Mutating a nanobody against an ArsR/SmtB family transcription factor

The target is an ArsR/SmtB family transcription factor from Pseudomonadota: MNQKEAVSKFDALASELRLDIVKLLVQFGDDGLVAGEISLQLAIPPTNLSFHLKTLTHAGLVYVEQEGRFSALSC

The starting nanobody binder, numbered sequentially along the chain: QVQLQESGGGLVQAGGSLRLTCALSERAASLPFHGWFRQPPGKEREFVASLIWVVDKAHYTDSVKGRFTISRDNAENTLYLQMNSLKTEDTAVYYCAAVWRGKGFGAEYWDYWGQGTQVTVSS

Here is the predicted structure of the unmutated complex.
Amino acid sequence: MNQKEAVSKFDALASELRLDIVKLLVQFGDDGLVAGEISLQLAIPPTNLSFHLKTLTHAGLVYVEQEGRFSALSC
Amino acid sequence: QVQLQESGGGLVQAGGSLRLTCALSERAASLPFHGWFRQPPGKEREFVASLIWVVDKAHYTDSVKGRFTISRDNAENTLYLQMNSLKTEDTAVYYCAAVWRGKGFGAEYWDYWGQGTQVTVSS
Repeated sequence: MNQKEAVSKFDALASELRLDIVKLLVQFGDDGLVAGEISLQLAIPPTNLSFHLKTLTHAGLVYVEQEGRFSALSC
Repeated sequence: QVQLQESGGGLVQAGGSLRLTCALSERAASLPFHGWFRQPPGKEREFVASLIWVVDKAHYTDSVKGRFTISRDNAENTLYLQMNSLKTEDTAVYYCAAVWRGKGFGAEYWDYWGQGTQVTVSS
């Protein structure tokens, strides 16, 4: 992991909300959660959540599988 | 085995406080979502509070917000419901519950239940 990638991951985690998303996803491992489950349990409006999930995915902290399940990547 | 057991119920005057305790087996404590429900006399079981313990995020039904607090002691595998400023309408059998996936707050979304503890609030 180069320095630019590391800074991107720290920037993505500099949010209490994005940190909570990652902590929750870690609990479920590769089984993951769909966006609706995350939105419900963390009380995040769906449009806001979509943006946060894209930020986490772009930083390589979260990935999405078929059927829209989101999972945390361990590093 | 997933096992939950409530304690701490009793008779209390309106305006008073009670703390309910739910002992969690090791397997119950490993589940991500825990909650409290209540069944008032002649009514169906209704949601009171839930906790996602890994992120310390709680949800409450509107009628108990600001009066009840859900919490968990991870070292003792114990779930709590602190009930303050009790009202007669809080009279119910209280249940703790646990589930693997938090698909909703209604009782139909929860898989594991305690046997219940009676709370009676007198005027």

Every structure and binding outcome here comes from computation, not from experiment.

Q: The binder's Phe105, in CDR3, packs against target Leu40. Is predicted binding lost with Phe105Leu?

A: Yes, predicted binding declines, and the starting design remains the parent sequence. The variant has no reliable pose, but a smaller side chain plausibly covers Leu40 less well than the broad, nonpolar ring.

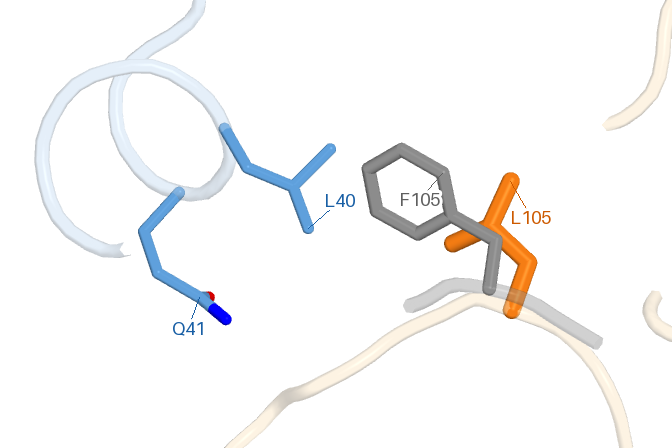
Phe105Leu near target Leu40 and Gln41, with the old side chain gray, the new one orange and target residues blue. Dashes in these pictures mark polar contacts in a single prediction; the discussion ignores those that don't recur across predictions.

Q: The binder's Phe33, in CDR1, rests on target Phe28 and Gln41. If you tried Phe33Leu, what outcome would you anticipate?

A: A large predicted decline, so the mutation is dropped. The new contacts are uncertain. Leucine stays hydrophobic but lacks the flat aromatic face that may suit both the Phe28 ring and the Gln41 amide.

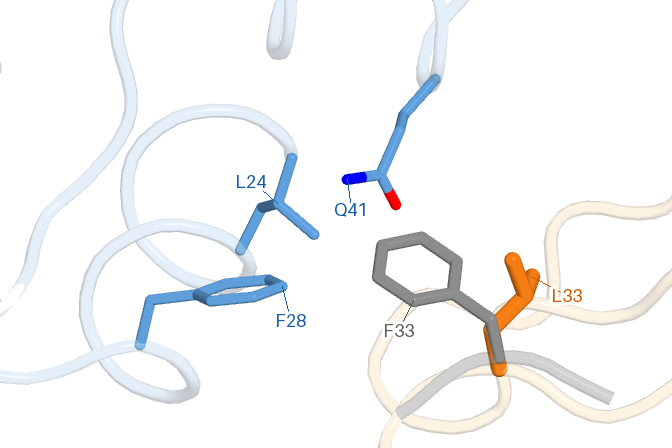
Phe33Leu with target Leu24, Phe28 and Gln41.

Q: The binder's Lys57, in CDR2, lies against target Leu42. True or false: compared with the parent sequence, Lys57Tyr changes binding very little.

A: False; predicted binding deteriorates sharply, and lysine stays. No dependable pose emerges. Lysine's flexible hydrocarbon stem may fit along Leu42 where a rigid ring cannot.

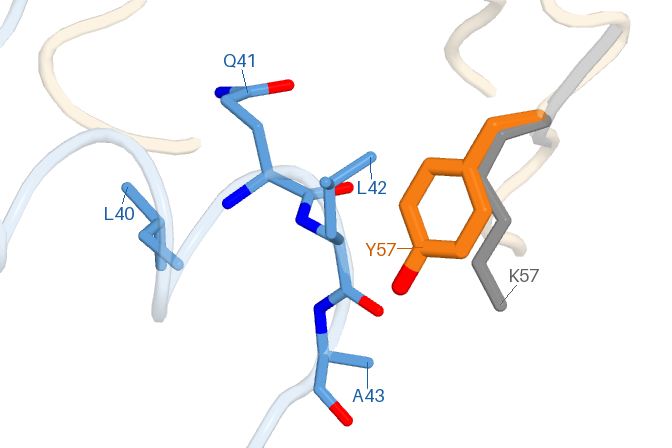
Lys57Tyr laid onto the parent's pose, with target Leu40, Gln41, Leu42 and Ala43.

Q: Phe33Ile again replaces the binder ring that meets target Phe28 and Gln41. Categorise it: affinity-enhancing, affinity-reducing, or affinity-neutral.

A: Affinity-reducing in the prediction, though less severely than leucine, and it is discarded. Its placement is unresolved, but two aliphatic losses suggest that hydrophobicity alone is not enough here.

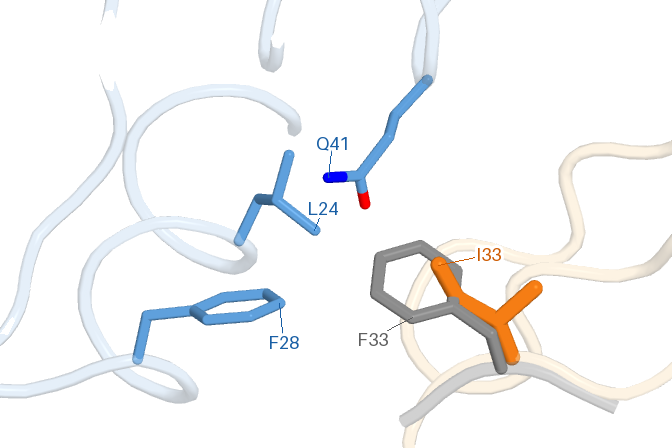
Phe33Ile with target Leu24, Phe28 and Gln41.

Q: The binder's Ser30, in CDR1, only grazes target Gln27. Rate Ser30Arg as positive, negative, or null for affinity.

A: Negative, according to the prediction, so serine stays. With so little contact before and no trustworthy pose afterward, the contacts do not explain the loss.

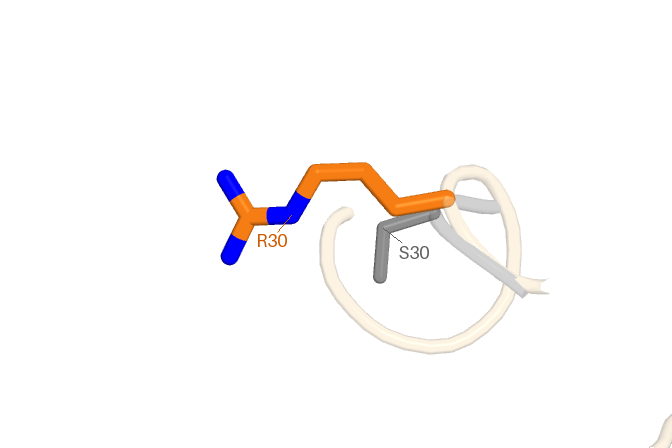
Ser30Arg, with no target residue close enough to draw.

Q: This round returns to the binder's Phe105, which sits on target Leu40. Is binding lost with Phe105Ile?

A: Yes, modelled binding declines, and the parent sequence stands. The pose is uncertain, but isoleucine, like leucine, probably cannot replace the ring's packing surface.

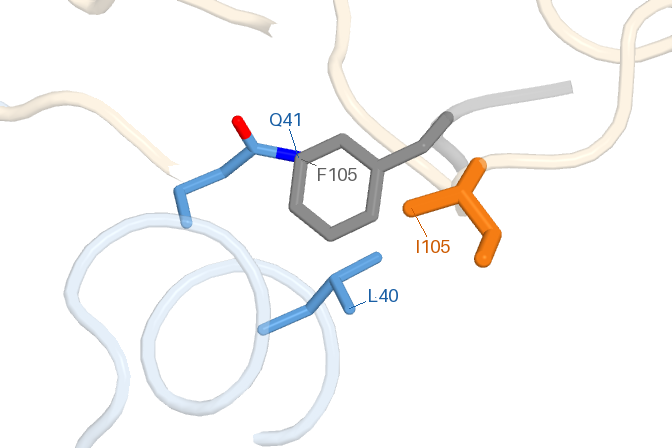
Phe105Ile beside target Leu40 and Gln41.

Q: The binder's Lys103, in CDR3, lightly brushes target Glu37, Leu40 and Gln41. What would you anticipate from Lys103Arg?

A: A predicted improvement, and the mutation joins the parent sequence. Arg103 packs against Glu37 and forms a salt bridge with it. Its broad guanidinium group may engage this helix better than lysine does, though the gain need not come from the charge pairing itself.

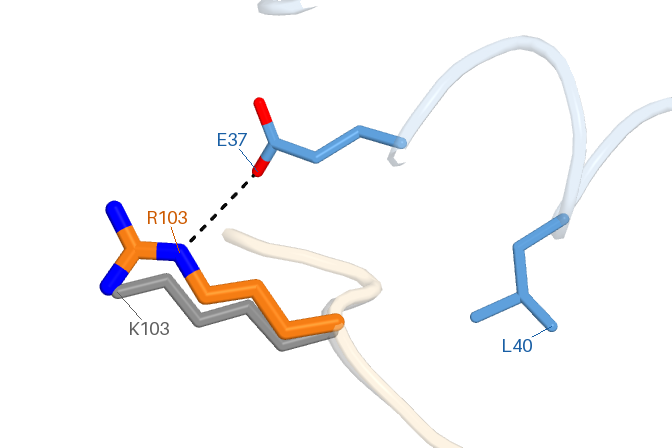
Lys103Arg with target Glu37 and Leu40.

Q: The backbone of the binder's Gly102, in CDR3, hydrogen-bonds to target Gln41. True or false: Gly102Val changes binding very little.

A: False; computed binding falls steeply, so glycine is retained. The variant cannot be placed reliably. A branched side chain may crowd the loop or disfavor the backbone shape that reaches Gln41.

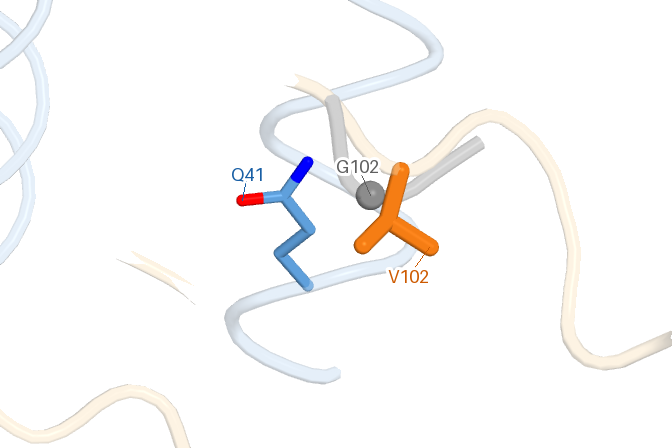
Gly102Val beside target Gln41.

Q: In the parent sequence, Pro32 of CDR1 presses against target Phe28. Is Pro32Phe affinity-enhancing, affinity-reducing, or affinity-neutral?

A: Strongly affinity-reducing, as modelled, and it is not kept. No clear pose results. Proline's compact ring may brace the loop and fit a space too small for phenylalanine.

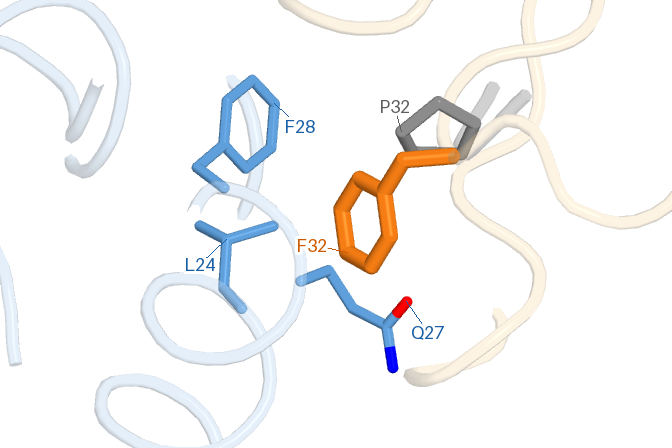
Pro32Phe with target Leu24, Gln27 and Phe28.

Q: The binder's Val54, in CDR2, leans on target Gln27. Rate Val54Thr as positive, negative, or null for affinity.

A: Strongly negative in the prediction, so valine stays. The new contacts are unknown. Threonine has nearly the same shape but swaps a methyl for a hydroxyl, which may be costly to bury here.

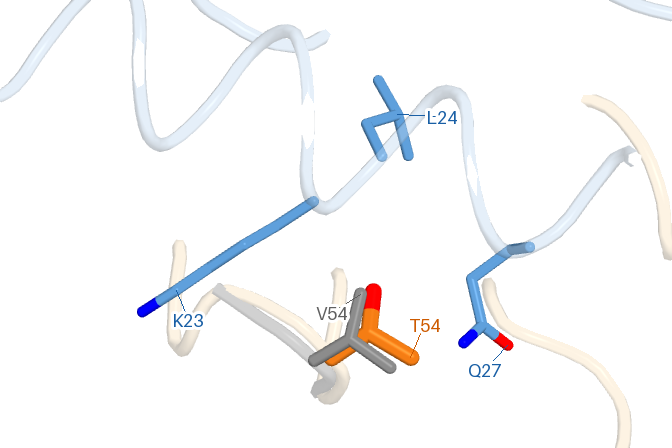
Val54Thr laid onto the parent's pose, with target Lys23, Leu24 and Gln27.

Q: The binder's Ile52, in CDR2, packs against target Gln41. Is binding lost with Ile52Val?

A: No, a large gain is predicted, and Val52 is carried forward with Arg103. Valine still meets Gln41, while the binder's Phe33 and Val54 now reach target Leu24. Removing one carbon may let these neighbors settle closer to the target.

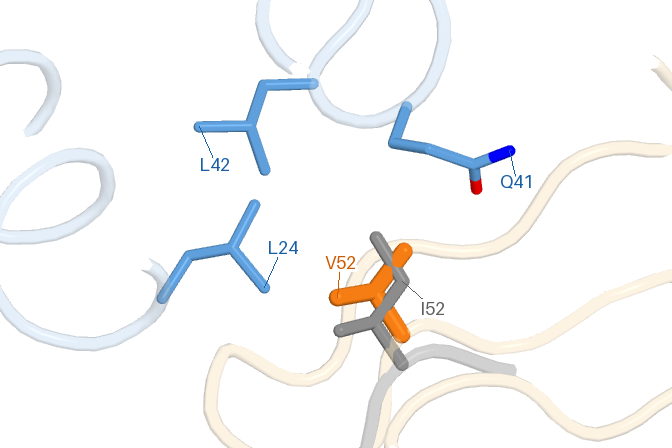
Ile52Val with target Leu24, Gln41 and Leu42.

Q: The binder's Phe105 still rests on target Leu40. If you tried Phe105His, what would you expect?

A: A large predicted decline, so phenylalanine remains. Histidine also contacts Leu40, but its smaller, more polar ring is probably a poorer partner. Taken together, the three replacements suggest a need for both ring size and nonpolar character.

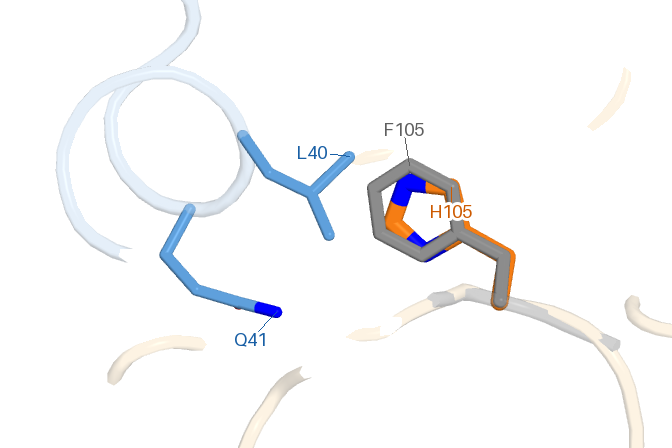
Phe105His beside target Leu40 and Gln41.

Q: The binder's Arg101, in CDR3, hydrogen-bonds to the backbone of target Gly32, and meets target Glu37 through packing and a salt bridge. True or false: Arg101Asn changes binding very little.

A: False; predicted binding deteriorates greatly, and the mutation is dropped. Asn101 holds no lasting contact with the target, and the binder's Val54 loses target Leu24. The short, neutral side chain probably cannot span the gap.

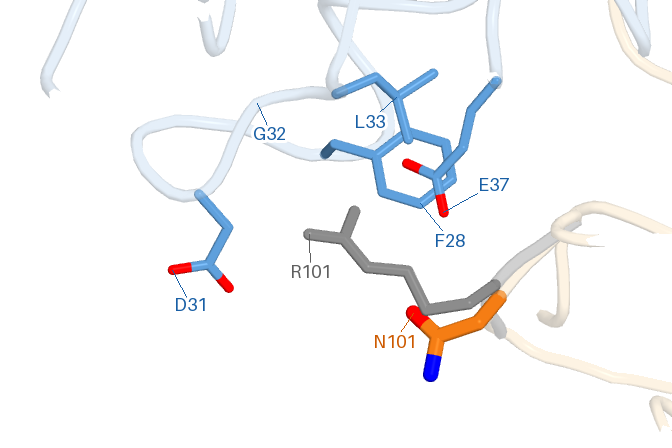
Arg101Asn with target Phe28, Asp31, Gly32, Leu33 and Glu37.

Q: The binder's Trp100, in CDR3, lies against target Phe28. Categorise Trp100Tyr: affinity-enhancing, affinity-reducing, or affinity-neutral.

A: Affinity-enhancing, as computed, and it enters the parent sequence. Tyr100 keeps the Phe28 contact and adds a hydrogen bond to target Asp31, a likely source of the gain. This comes even though the binder's Arg101 and Arg103 now sit near another positive charge, target Arg69.

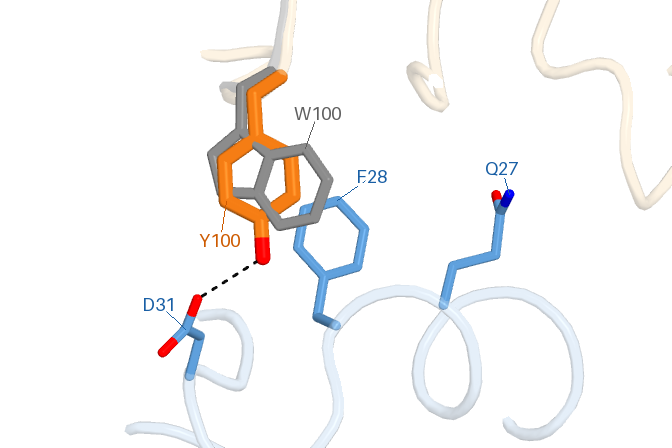
Trp100Tyr with target Gln27, Phe28 and Asp31.

Q: The binder's Gly104, in CDR3, makes only glancing contact with target Leu40. Rate Gly104Ala as positive, negative, or null for predicted affinity.

A: Null, most likely, so the parent sequence is unchanged. Alanine also just skims Leu40. The binder's His59 gains packing against target Gln41, and its Arg101 and Arg103 are no longer near target Arg69, but Arg103 loses its salt bridge to target Glu37. These shifts may offset one another.

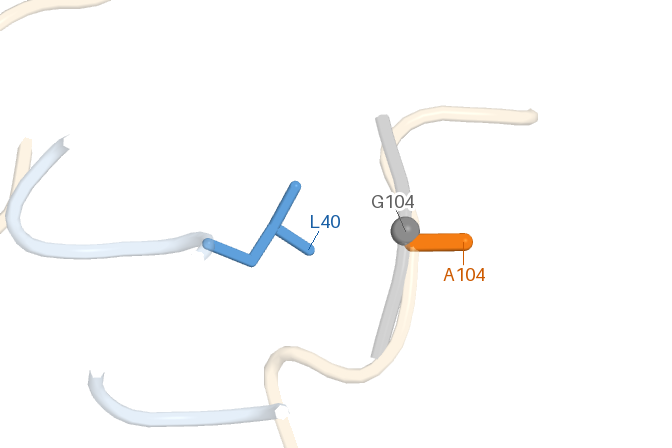
Gly104Ala beside target Leu40.

Q: The binder's Arg103 forms a salt bridge with target Glu37 and lies near target Arg69. Is binding lost with Arg103Asn?

A: No, predicted binding is about the same, and the parent keeps arginine. Asn103 packs against Glu37, and the binder's like-charge encounters with Arg69 disappear at both 101 and 103. Relief from repulsion may compensate for the missing salt bridge.

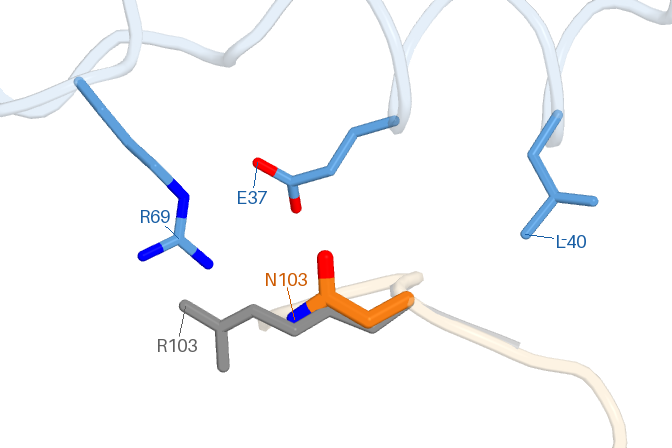
Arg103Asn with target Glu37, Leu40 and Arg69.

Q: The binder's Arg101 bonds to the backbone of target Gly32, pairs with target Glu37 and sits near target Arg69. What would you anticipate from Arg101Lys?

A: Essentially no predicted change, so it is not adopted. Lys101 keeps the Gly32 hydrogen bond and packs against target Phe28 and Leu33. Its salt bridge is gone, but neither it nor the binder's Arg103 is close to Arg69. Set beside asparagine, this suggests that a long, positive side chain reaching Gly32 matters more than the Glu37 pairing.

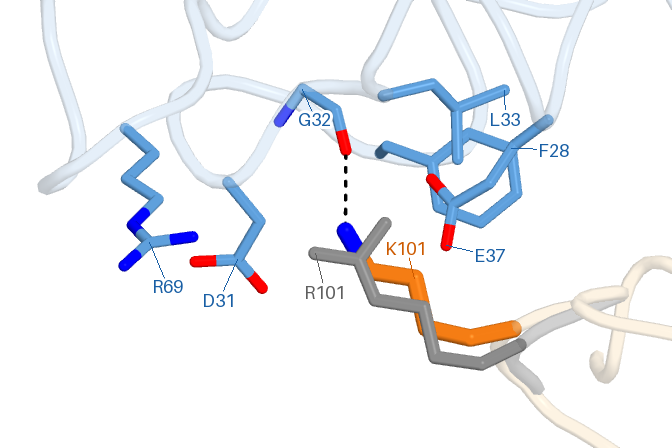
Arg101Lys with target Phe28, Gly32, Leu33, Glu37 and Arg69.

The best design combines Ile52Val, Trp100Tyr and Lys103Arg, has a confidently modelled interface, and is predicted to bind far better than the start: QVQLQESGGGLVQAGGSLRLTCALSERAASLPFHGWFRQPPGKEREFVASLVWVVDKAHYTDSVKGRFTISRDNAENTLYLQMNSLKTEDTAVYYCAAVYRGRGFGAEYWDYWGQGTQVTVSS

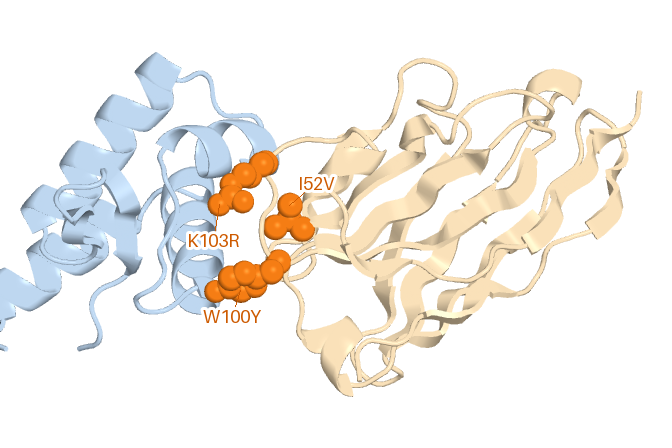
The final complex, with the target pale blue, the binder pale orange and the side chains that differ from the start as orange spheres.

The predictions favor a binder that surrounds target Phe28 with a compact Pro32, an aromatic Phe33 and a Tyr100 that also bonds to target Asp31. Along target residues 40 to 42, they favor the binder's nonpolar Phe105 ring, a small Val52 and a flexible Lys57, with His59 and the backbone of Gly102 supplying hydrogen bonds to target Gln41. Against target Gln27, they prefer the nonpolar Val54 to threonine.

Binder position 101 appears to need a long hydrogen-bond donor, either arginine or lysine. Position 103 fares better with arginine than lysine but also accepts asparagine, and 104 tolerates alanine. The predictions argue against aliphatic replacements at 33 and 105, added polarity at 54 and 105, a short side chain at 101, and extra bulk at 30, 32, 57 and 102.